Mutations in a minibinder against a Pelagibacterium peroxiredoxin

The target was a thioredoxin-dependent peroxiredoxin from Pelagibacterium, a member of an enzyme family that reduces peroxides.

Target sequence, possibly one domain of the protein: MTKLIPGTPAPDFELPTDSGAPFKLSDHKGKSVLLYFYPQADTPACTNQNLDFTRLAEDFERANTILVGISPDSVEKLAKFRAKYDLSPILIADPDRVAIEAYGAWGEKKNYGKTYTGLIRTTVLVDAEGNIAQVWPNIRAKGHADRIITAVG

Starting minibinder, 93 residues: GLTDELYDFFIRVFKEFAKKYGLENMFELIRGPDEVRVYMDYYDENGFYFDPNDPVPFFAEEIEDEDILRRDLKIMFDLINADIEREKREYYQ

Folding the sequences together gives this model.
Amino acid sequence: MTKLIPGTPAPDFELPTDSGAPFKLSDHKGKSVLLYFYPQADTPACTNQNLDFTRLAEDFERANTILVGISPDSVEKLAKFRAKYDLSPILIADPDRVAIEAYGAWGEKKNYGKTYTGLIRTTVLVDAEGNIAQVWPNIRAKGHADRIITAVG
Amino acid sequence: GLTDELYDFFIRVFKEFAKKYGLENMFELIRGPDEVRVYMDYYDENGFYFDPNDPVPFFAEEIEDEDILRRDLKIMFDLINADIEREKREYYQ
């Protein structure tokens, strides 16, 4: 598992958003960027997590923090996901797991008697200088956005 | 891979367990090429909500063996039910 070290540069990436337009992390210096990695659009836990961040969008704006959700879904799936739930965060398609693996959000999971390899729900705060400020590995989606806004606000 | 026959068989056995545990209609099952991913969205009329966070995968090889499938479903349902009951106690305290 890739270890992210606070105070060091966040791994850069350039990947398409749900509109097809590119998002490059290093282009967003000057604002904090909250990267949240989730397994699959339009599934219960992932939908609730994205709805919670949407509900708190103005609070994150006031904290000078850009919300960026990353999943292995395609651009097309994410566009439908945004439209279906009226989501506000930036949604990044990472079907080849470039950013997901660079941020250590892929690995062995144990869940209700099963062991398998998959996406590990991970949230990373990148500060305005492009450095890792904080890492929340292996999180539960329920209540997460509210815990994050408390930490960044 | 996961054939239509295996998928239909999984759905039948899964519903049997869901009924036994009183959790009908609290799941969404998503079919992949080699597995079924089980998602849960439990809620009640009083605002309690339970989310197991991640799906539980059941692979074709596991589904092909009814004894293994039933063993693994029992484990999943026992553990999910225990988590639901624990969180309910905290919510309704």
């Amino acid at each position: 598992m890739t270890k992210l070290i606070p105070g060091t540069p966040a791994p850069d990436f350039e990947l398409p958003t749900d509109s097809g337009a590119p998002f490059k992390l290093s282009d967003h210096k000057g604002k904090s960027v909250l990267l949240y990695f989730y397994p699959q659009a339009d599934t219960p836990a992932c939908t609730n997590q994205n709805l919670d961040f949407t509900r708190l969008a103005e609070d994150f704006e006031r904290a000078n923090t850009i919300l960026v959700g990353i999943s292995p879904d395609s651009v097309e799936k994410l566009a439908k996901f945004r439209a279906k739930y009226d989501l506000s965060p930036i949604l990044i398609a990472d079907p080849d797991r470039v950013a997901i693996e660079a941020y250590g959000a892929w690995g062995e999971k144990k869940n209700y008697g099963k062991t398998y390899t998959g996406l590990i729900r991970t949230t990373v705060l990148v500060d305005a200088e492009g450095n890792i400020a904080q890492v929340w590995p292996n999180i539960r989606a329920k209540g997460h956005a509210d815990r994050i806004i408390t930490a960044v606000g | 891979g996961l054939t239509d026959e295996l998928y239909d068989f999984f759905i039948r056995v899964f519903k049997e367990f869901a009924k036994k545990y009183g959790l009908e209609n609290m799941f969404e099952l998503i079919r992949g090429p080699d597995e079924v991913r089980v998602y849960m969205d439990y809620y009640d009329e009083n605002g309690f909500y339970f989310d197991p966070n991640d799906p539980v995968p059941f692979f074709a090889e596991e589904i092909e063996d009814e004894d293994i499938l039933r063993r693994d479903l029992k484990i999943m349902f026992d553990l999910i039910n225990a988590d639901i009951e624990r969180e309910k106690r905290e919510y309704y305290q």

The target's site comprised a loop and helix from Pro39 to Asn48, strands and loops from Lys109 to Arg121, and a loop from Ile139 to Lys142. All structures and binding changes described here came from computational prediction, not from experiment. Each mutant was built on and compared with the template, the best binder up to that point.

Glutamate 28 to glutamine, in the binder's first strand, was predicted to be advantageous. The glutamate had made no lasting contact, while the glutamine brushed the target's Asp42, Thr43 and Pro44. Removing a negative charge near Asp42 may have eased repulsion. This mutant became the template.

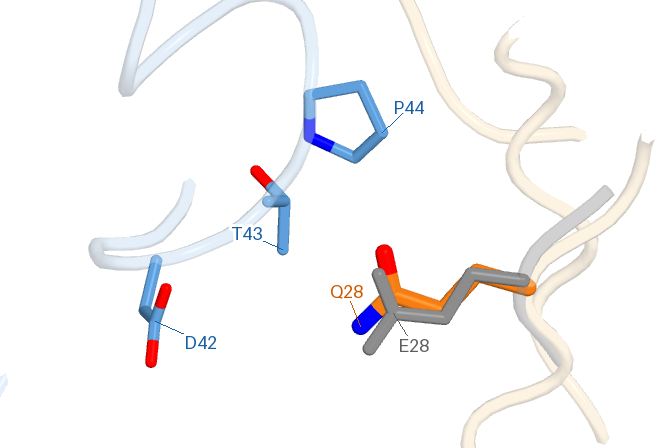
Glutamate 28 to glutamine beside target Asp42, Thr43 and Pro44, with the old side chain gray, the new one orange and target residues blue. The close-ups each come from a single predicted structure, whose polar contacts are dashed; a bond that most other predictions lack is treated as absent in the text.

Glutamine 28 to tyrosine, tyrosine 49 to glutamate and phenylalanine 58 to isoleucine, all in strands, were together predicted to be damaging. Tyr28 lay against the target's Thr43 and Pro44 and hydrogen-bonded to its Asp42 backbone. Glu49 replaced a backbone hydrogen bond to target Lys142 with a salt bridge, and position 58 still only grazed target Lys114. The new contacts apparently did not offset the losses, which included binder Asp41's packing on target Pro44.

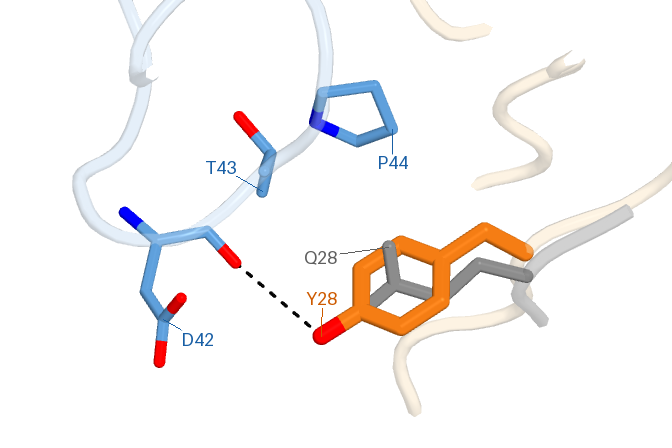
Glutamine 28 to tyrosine beside target Asp42, Thr43 and Pro44.

In the third helix, leucine 79 to methionine was predicted to be tolerated, with no appreciable change. Both side chains rested on the target's Tyr112, suggesting that flexible methionine could supply a similar hydrophobic surface. The template kept leucine.

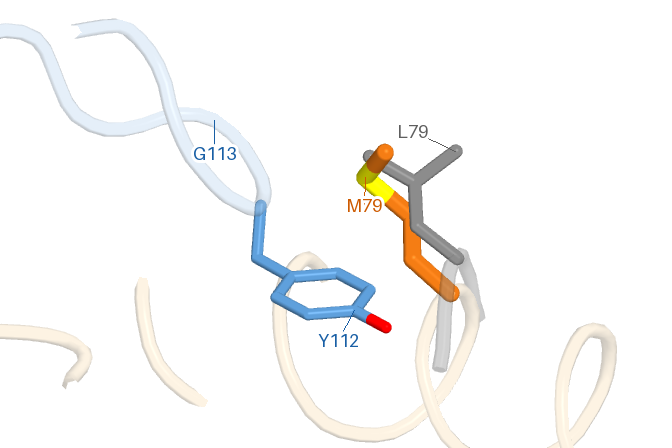
Leucine 79 to methionine beside target Tyr112 and Gly113.

Proline 55 to histidine, valine 56 to serine and proline 57 to lysine were predicted to be severely damaging as a group. The mutant could not be placed reliably on the target. The original residues, running from a loop into the fourth strand, had made backbone hydrogen bonds to the target's Asn111, Lys114 and Tyr116, with Val56 packed against its Tyr112 and Lys114. Losing the prolines may have loosened this segment.

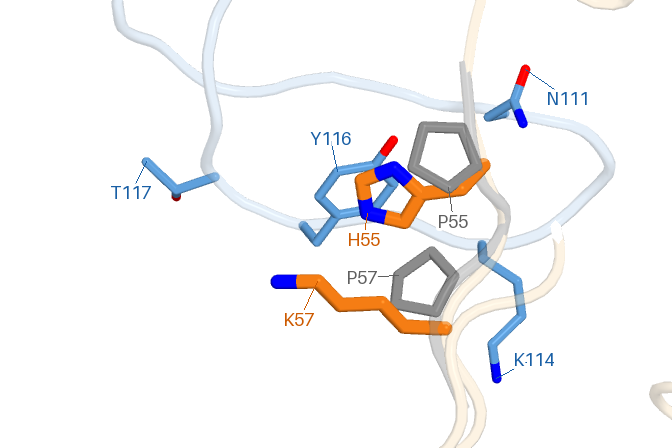
Proline 55 to histidine and proline 57 to lysine near target Asn111, Lys114 and Tyr116.

A mutant combining asparagine 53 to proline, in that loop, with glutamate 87 to aspartate, in the third helix, was predicted to be damaging. Asn53 had hydrogen-bonded to the target's Arg121 and the backbone of Ile139 and Ala141. Proline, which has no hydrogen-bond donor, only packed against nearby residues. The shorter Asp87 lost the salt bridges to target Arg140 and Lys142, so either mutation could have contributed.

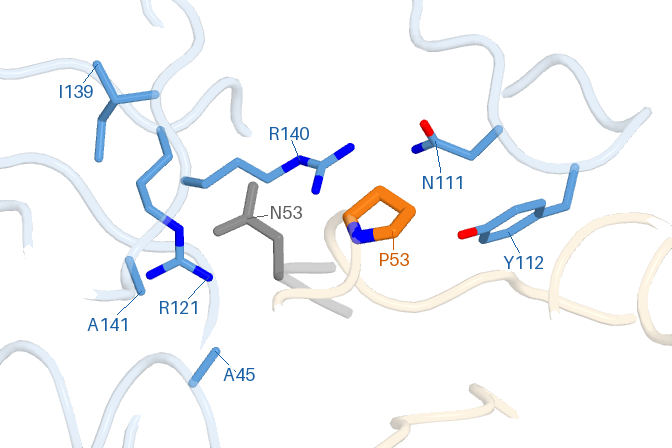
Asparagine 53 to proline among target Arg121, Ile139, Arg140 and Ala141.

Aspartate 54 to tyrosine with aspartate 83 to arginine was predicted to be highly damaging, leaving no dependable binding arrangement. In the loop, Asp54 had formed salt bridges with the target's Lys109 and Arg121, while Asp83 in the third helix had hydrogen-bonded to target Tyr112. Replacing both acids probably made the binder a poorer match for this positively charged surface.

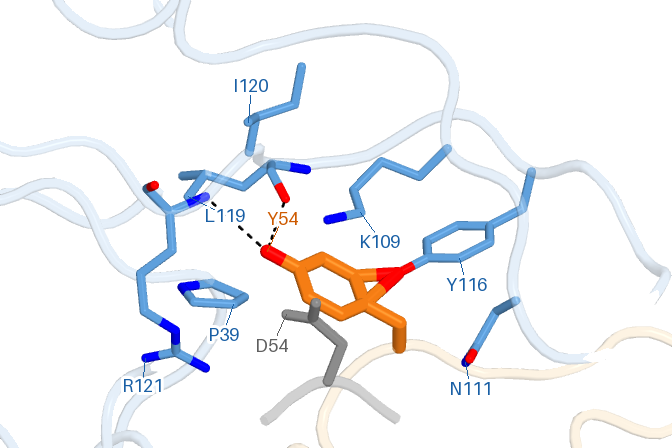
Aspartate 54 to tyrosine near target Lys109, Asn111 and Arg121.

Tyrosine 39 to tryptophan, in the second strand, and proline 52 to isoleucine, in the loop, were jointly predicted to be highly advantageous. Tryptophan retained the tyrosine's hydrogen bond to target Gln40 and its packing on Thr43 and Pro44, and its larger ring also reached the target's Pro39 and Cys46. Isoleucine settled against target Tyr112, which proline had only skimmed. Both plausibly buried more nonpolar surface, though their shares were not separated. The pair entered the template.

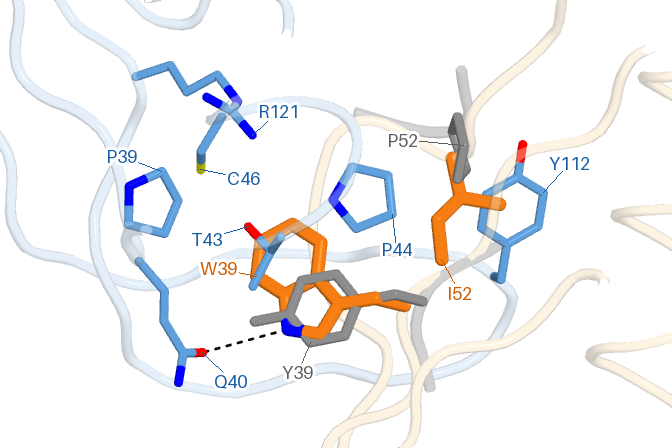
Tyrosine 39 to tryptophan and proline 52 to isoleucine, with target Pro39, Pro44, Cys46 and Tyr112.

On its own, tyrosine 49 to serine was predicted to be severely damaging. From the third strand, the tyrosine had hydrogen-bonded to the target's Asn48 and held Lys142 through packing and a backbone hydrogen bond. Serine made only faint contact with Lys142. Although it retained a hydroxyl, it presumably lacked the reach and surface of the ring.

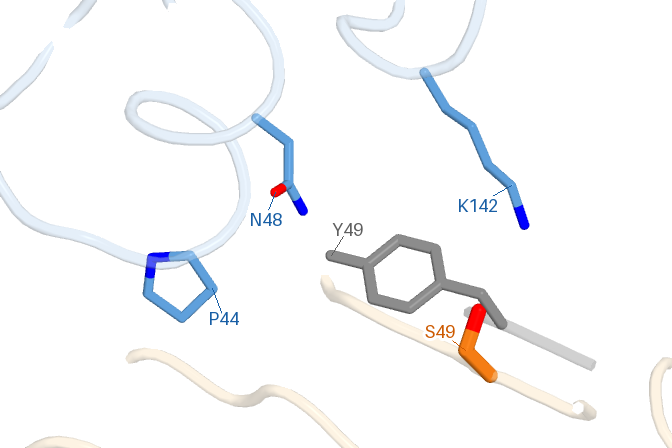
Tyrosine 49 to serine near target Pro44, Asn48 and Lys142.

Asparagine 53 to histidine plus valine 56 to phenylalanine was predicted to be very damaging, and no trustworthy complex emerged. Asn53 had been hydrogen-bonded between the target's Arg121 and its Ile139 to Ala141 backbone, and Val56 had sat against target Tyr112 and Lys114. Either larger ring may have crowded its site.

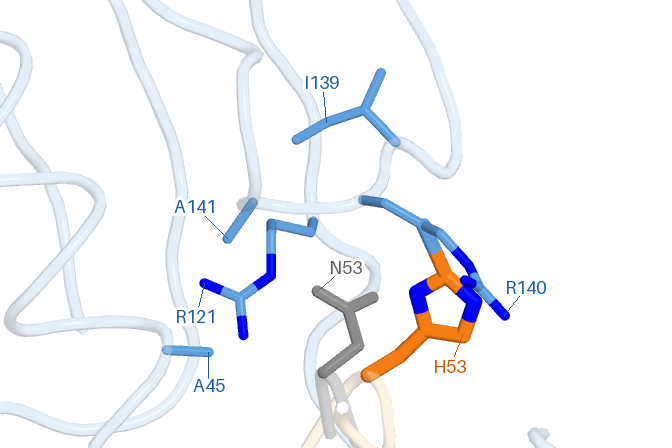
Asparagine 53 to histidine among target Arg121, Ile139, Arg140 and Ala141.

Changing tryptophan 39 to asparagine and proline 55 to valine was predicted to be severely damaging. The mutant's position on the target was left uncertain. A small amide probably could not cover the patch around target Pro44 and Cys46 as tryptophan had, and valine may have altered the loop backbone that bonded to target Asn111 and Tyr116.

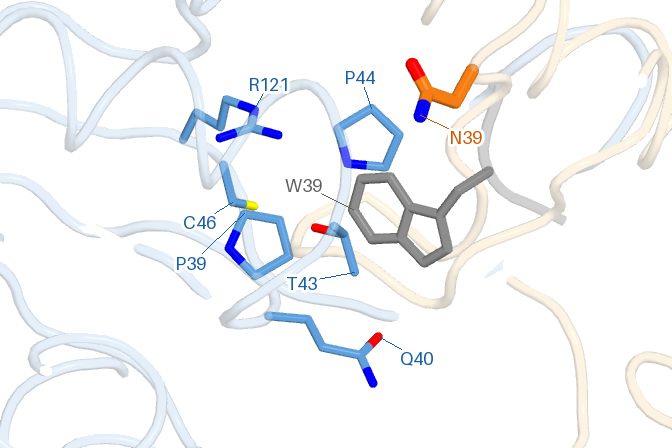
Tryptophan 39 to asparagine, laid onto the template's pose, near target Pro39, Gln40, Pro44 and Cys46.

Leucine 79 to isoleucine was predicted to be damaging. The side chain still lay on target Tyr112, but binder Asp83 stopped packing there, and binder Asp54 and Pro55 lost their backbone hydrogen bonds to target Asn111. A new salt bridge from binder Asp51 to target Arg140 did not make up for this. Unlike leucine and methionine, isoleucine branches next to the backbone, which may have shifted the helix's fit.

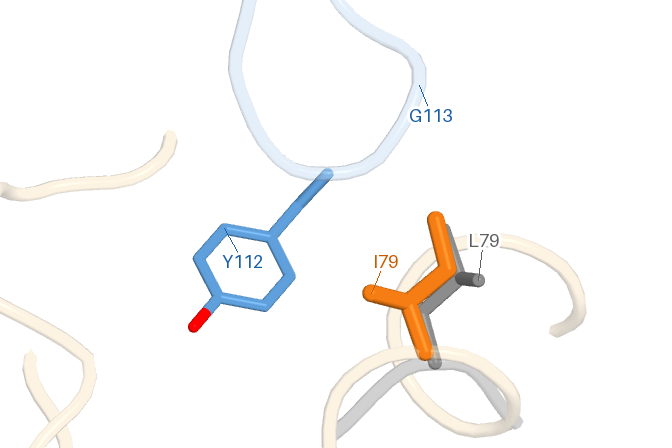
Leucine 79 to isoleucine beside target Tyr112 and Gly113.

Three strand mutations, glycine 32 to glutamate, aspartate 41 to alanine and phenylalanine 59 to leucine, were predicted to be advantageous in combination. Glu32 added a hydrogen bond to the target's Gln40, and Ala41 preserved the packing on target Pro44 without placing a charge against its nonpolar ring. These changes may have outweighed the loss of Phe59's light contact with target Tyr116 and of binder Pro57's backbone bond to target Lys114. All three were carried forward.

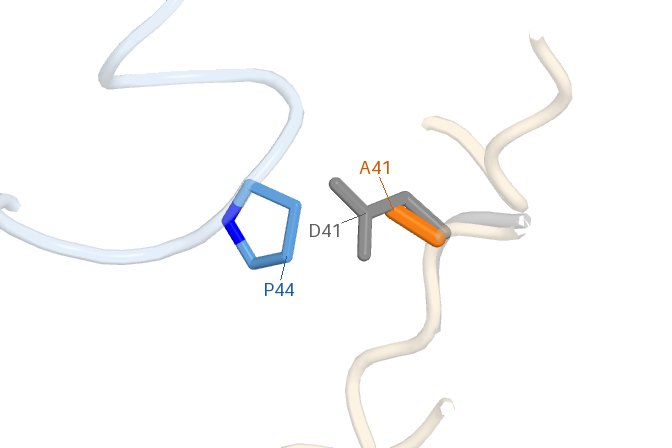
Aspartate 41 to alanine beside target Pro44.

Arginine 37 to lysine, in the second strand, together with isoleucine 52 to leucine was predicted to be damaging. Arginine had hydrogen-bonded to target Gln40, which the shorter lysine scarcely reached. Leucine still packed on target Tyr112, but neighboring binder Asp51 lost its backbone bond to target Arg140. Either substitution could have been responsible.

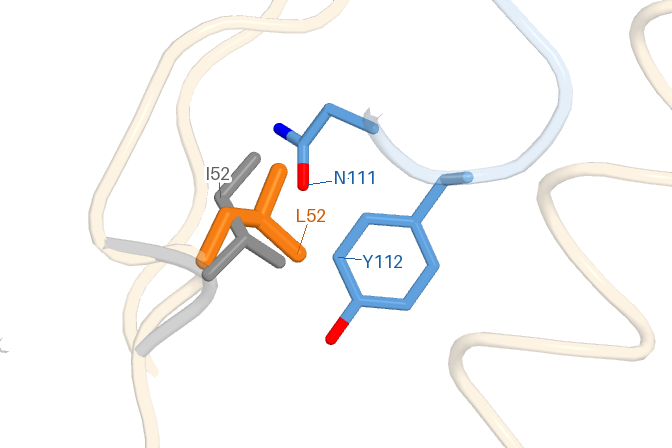
Isoleucine 52 to leucine beside target Asn111 and Tyr112.

The pairing of tyrosine 49 to asparagine and asparagine 53 to valine was predicted to be highly damaging. Asn49 hydrogen-bonded to target Lys142 but lost the ring's packing and its bond to target Asn48. Val53 kept a backbone bond to target Arg121, yet its nonpolar side chain could not bond to the target's Ile139 or Ala141. Binder Asp54 also lost its salt bridge with Arg121, suggesting a wider disturbance of the loop.

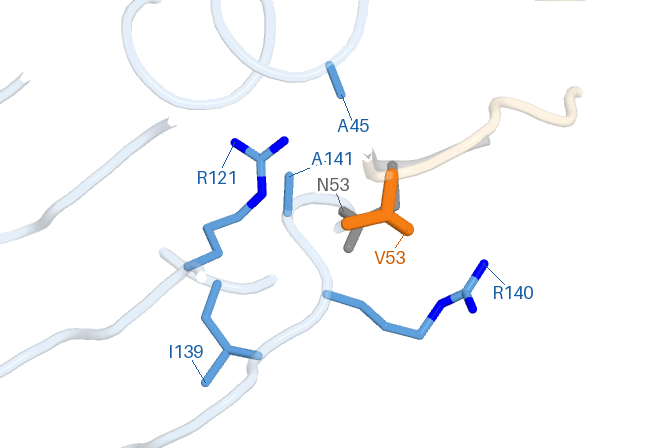
Asparagine 53 to valine among target Arg121, Ile139, Arg140 and Ala141.

Alanine 18 to glutamate, asparagine 53 to aspartate and isoleucine 80 to leucine were predicted to be tolerated together, performing much like the template. Position 18, in the first helix, stayed clear of the target, and Leu80 in the third helix maintained the packing on target Tyr112. Asp53, similar in shape to asparagine, formed a salt bridge with target Arg121 and still bonded to the target's Ala141 backbone. That may have balanced lost contacts with the target's Ile139, Arg140 and Lys142. The template was unchanged.

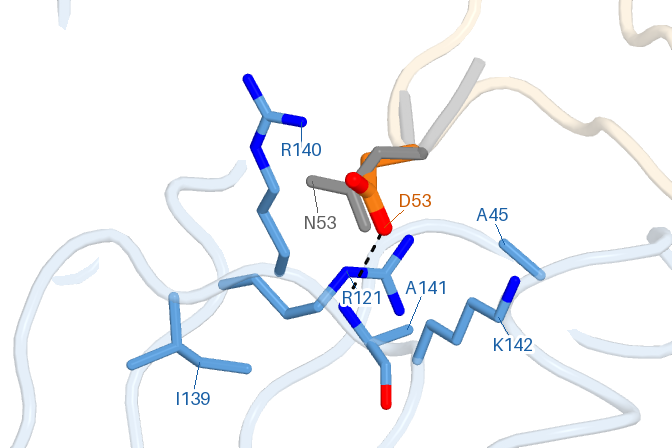
Asparagine 53 to aspartate near target Arg121, Ile139, Ala141 and Lys142.

The best design overall carried Gln28, Glu32, Trp39, Ala41, Ile52 and Leu59. It was predicted to be a large improvement on the start, and its interface was modelled with confidence.

Final binder: GLTDELYDFFIRVFKEFAKKYGLENMFQLIREPDEVRVWMAYYDENGFYFDINDPVPFLAEEIEDEDILRRDLKIMFDLINADIEREKREYYQ

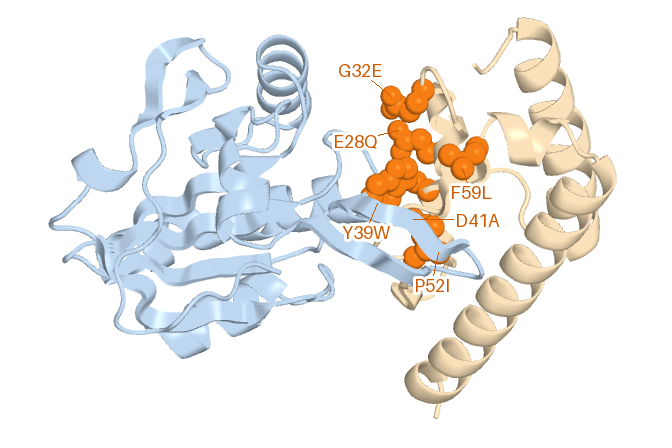
The final complex, with the target pale blue, the binder pale orange and side chains that differ from the start as orange spheres.

The predictions favored a large aromatic at binder position 39 over the target's Pro44 and Cys46, with neutral glutamine at 28 and alanine at 41 nearby, and Glu32 and Arg37 reaching target Gln40. They favored tyrosine at 49, a compact polar residue at 53, and an acid at 54 facing target Lys109 and Arg121, followed by the Pro55, Val56, Pro57 segment. Target Tyr112 was best surrounded by aliphatic side chains at binder positions 52, 79 and 80, with Asp83 supplying a hydrogen bond. The clearest things to avoid, each tested alone, were serine at 49 and isoleucine at 79. Mutants that shrank Trp39, put a ring or valine at 53, or replaced Asp54 or Pro55 were also disfavored, although each carried other mutations.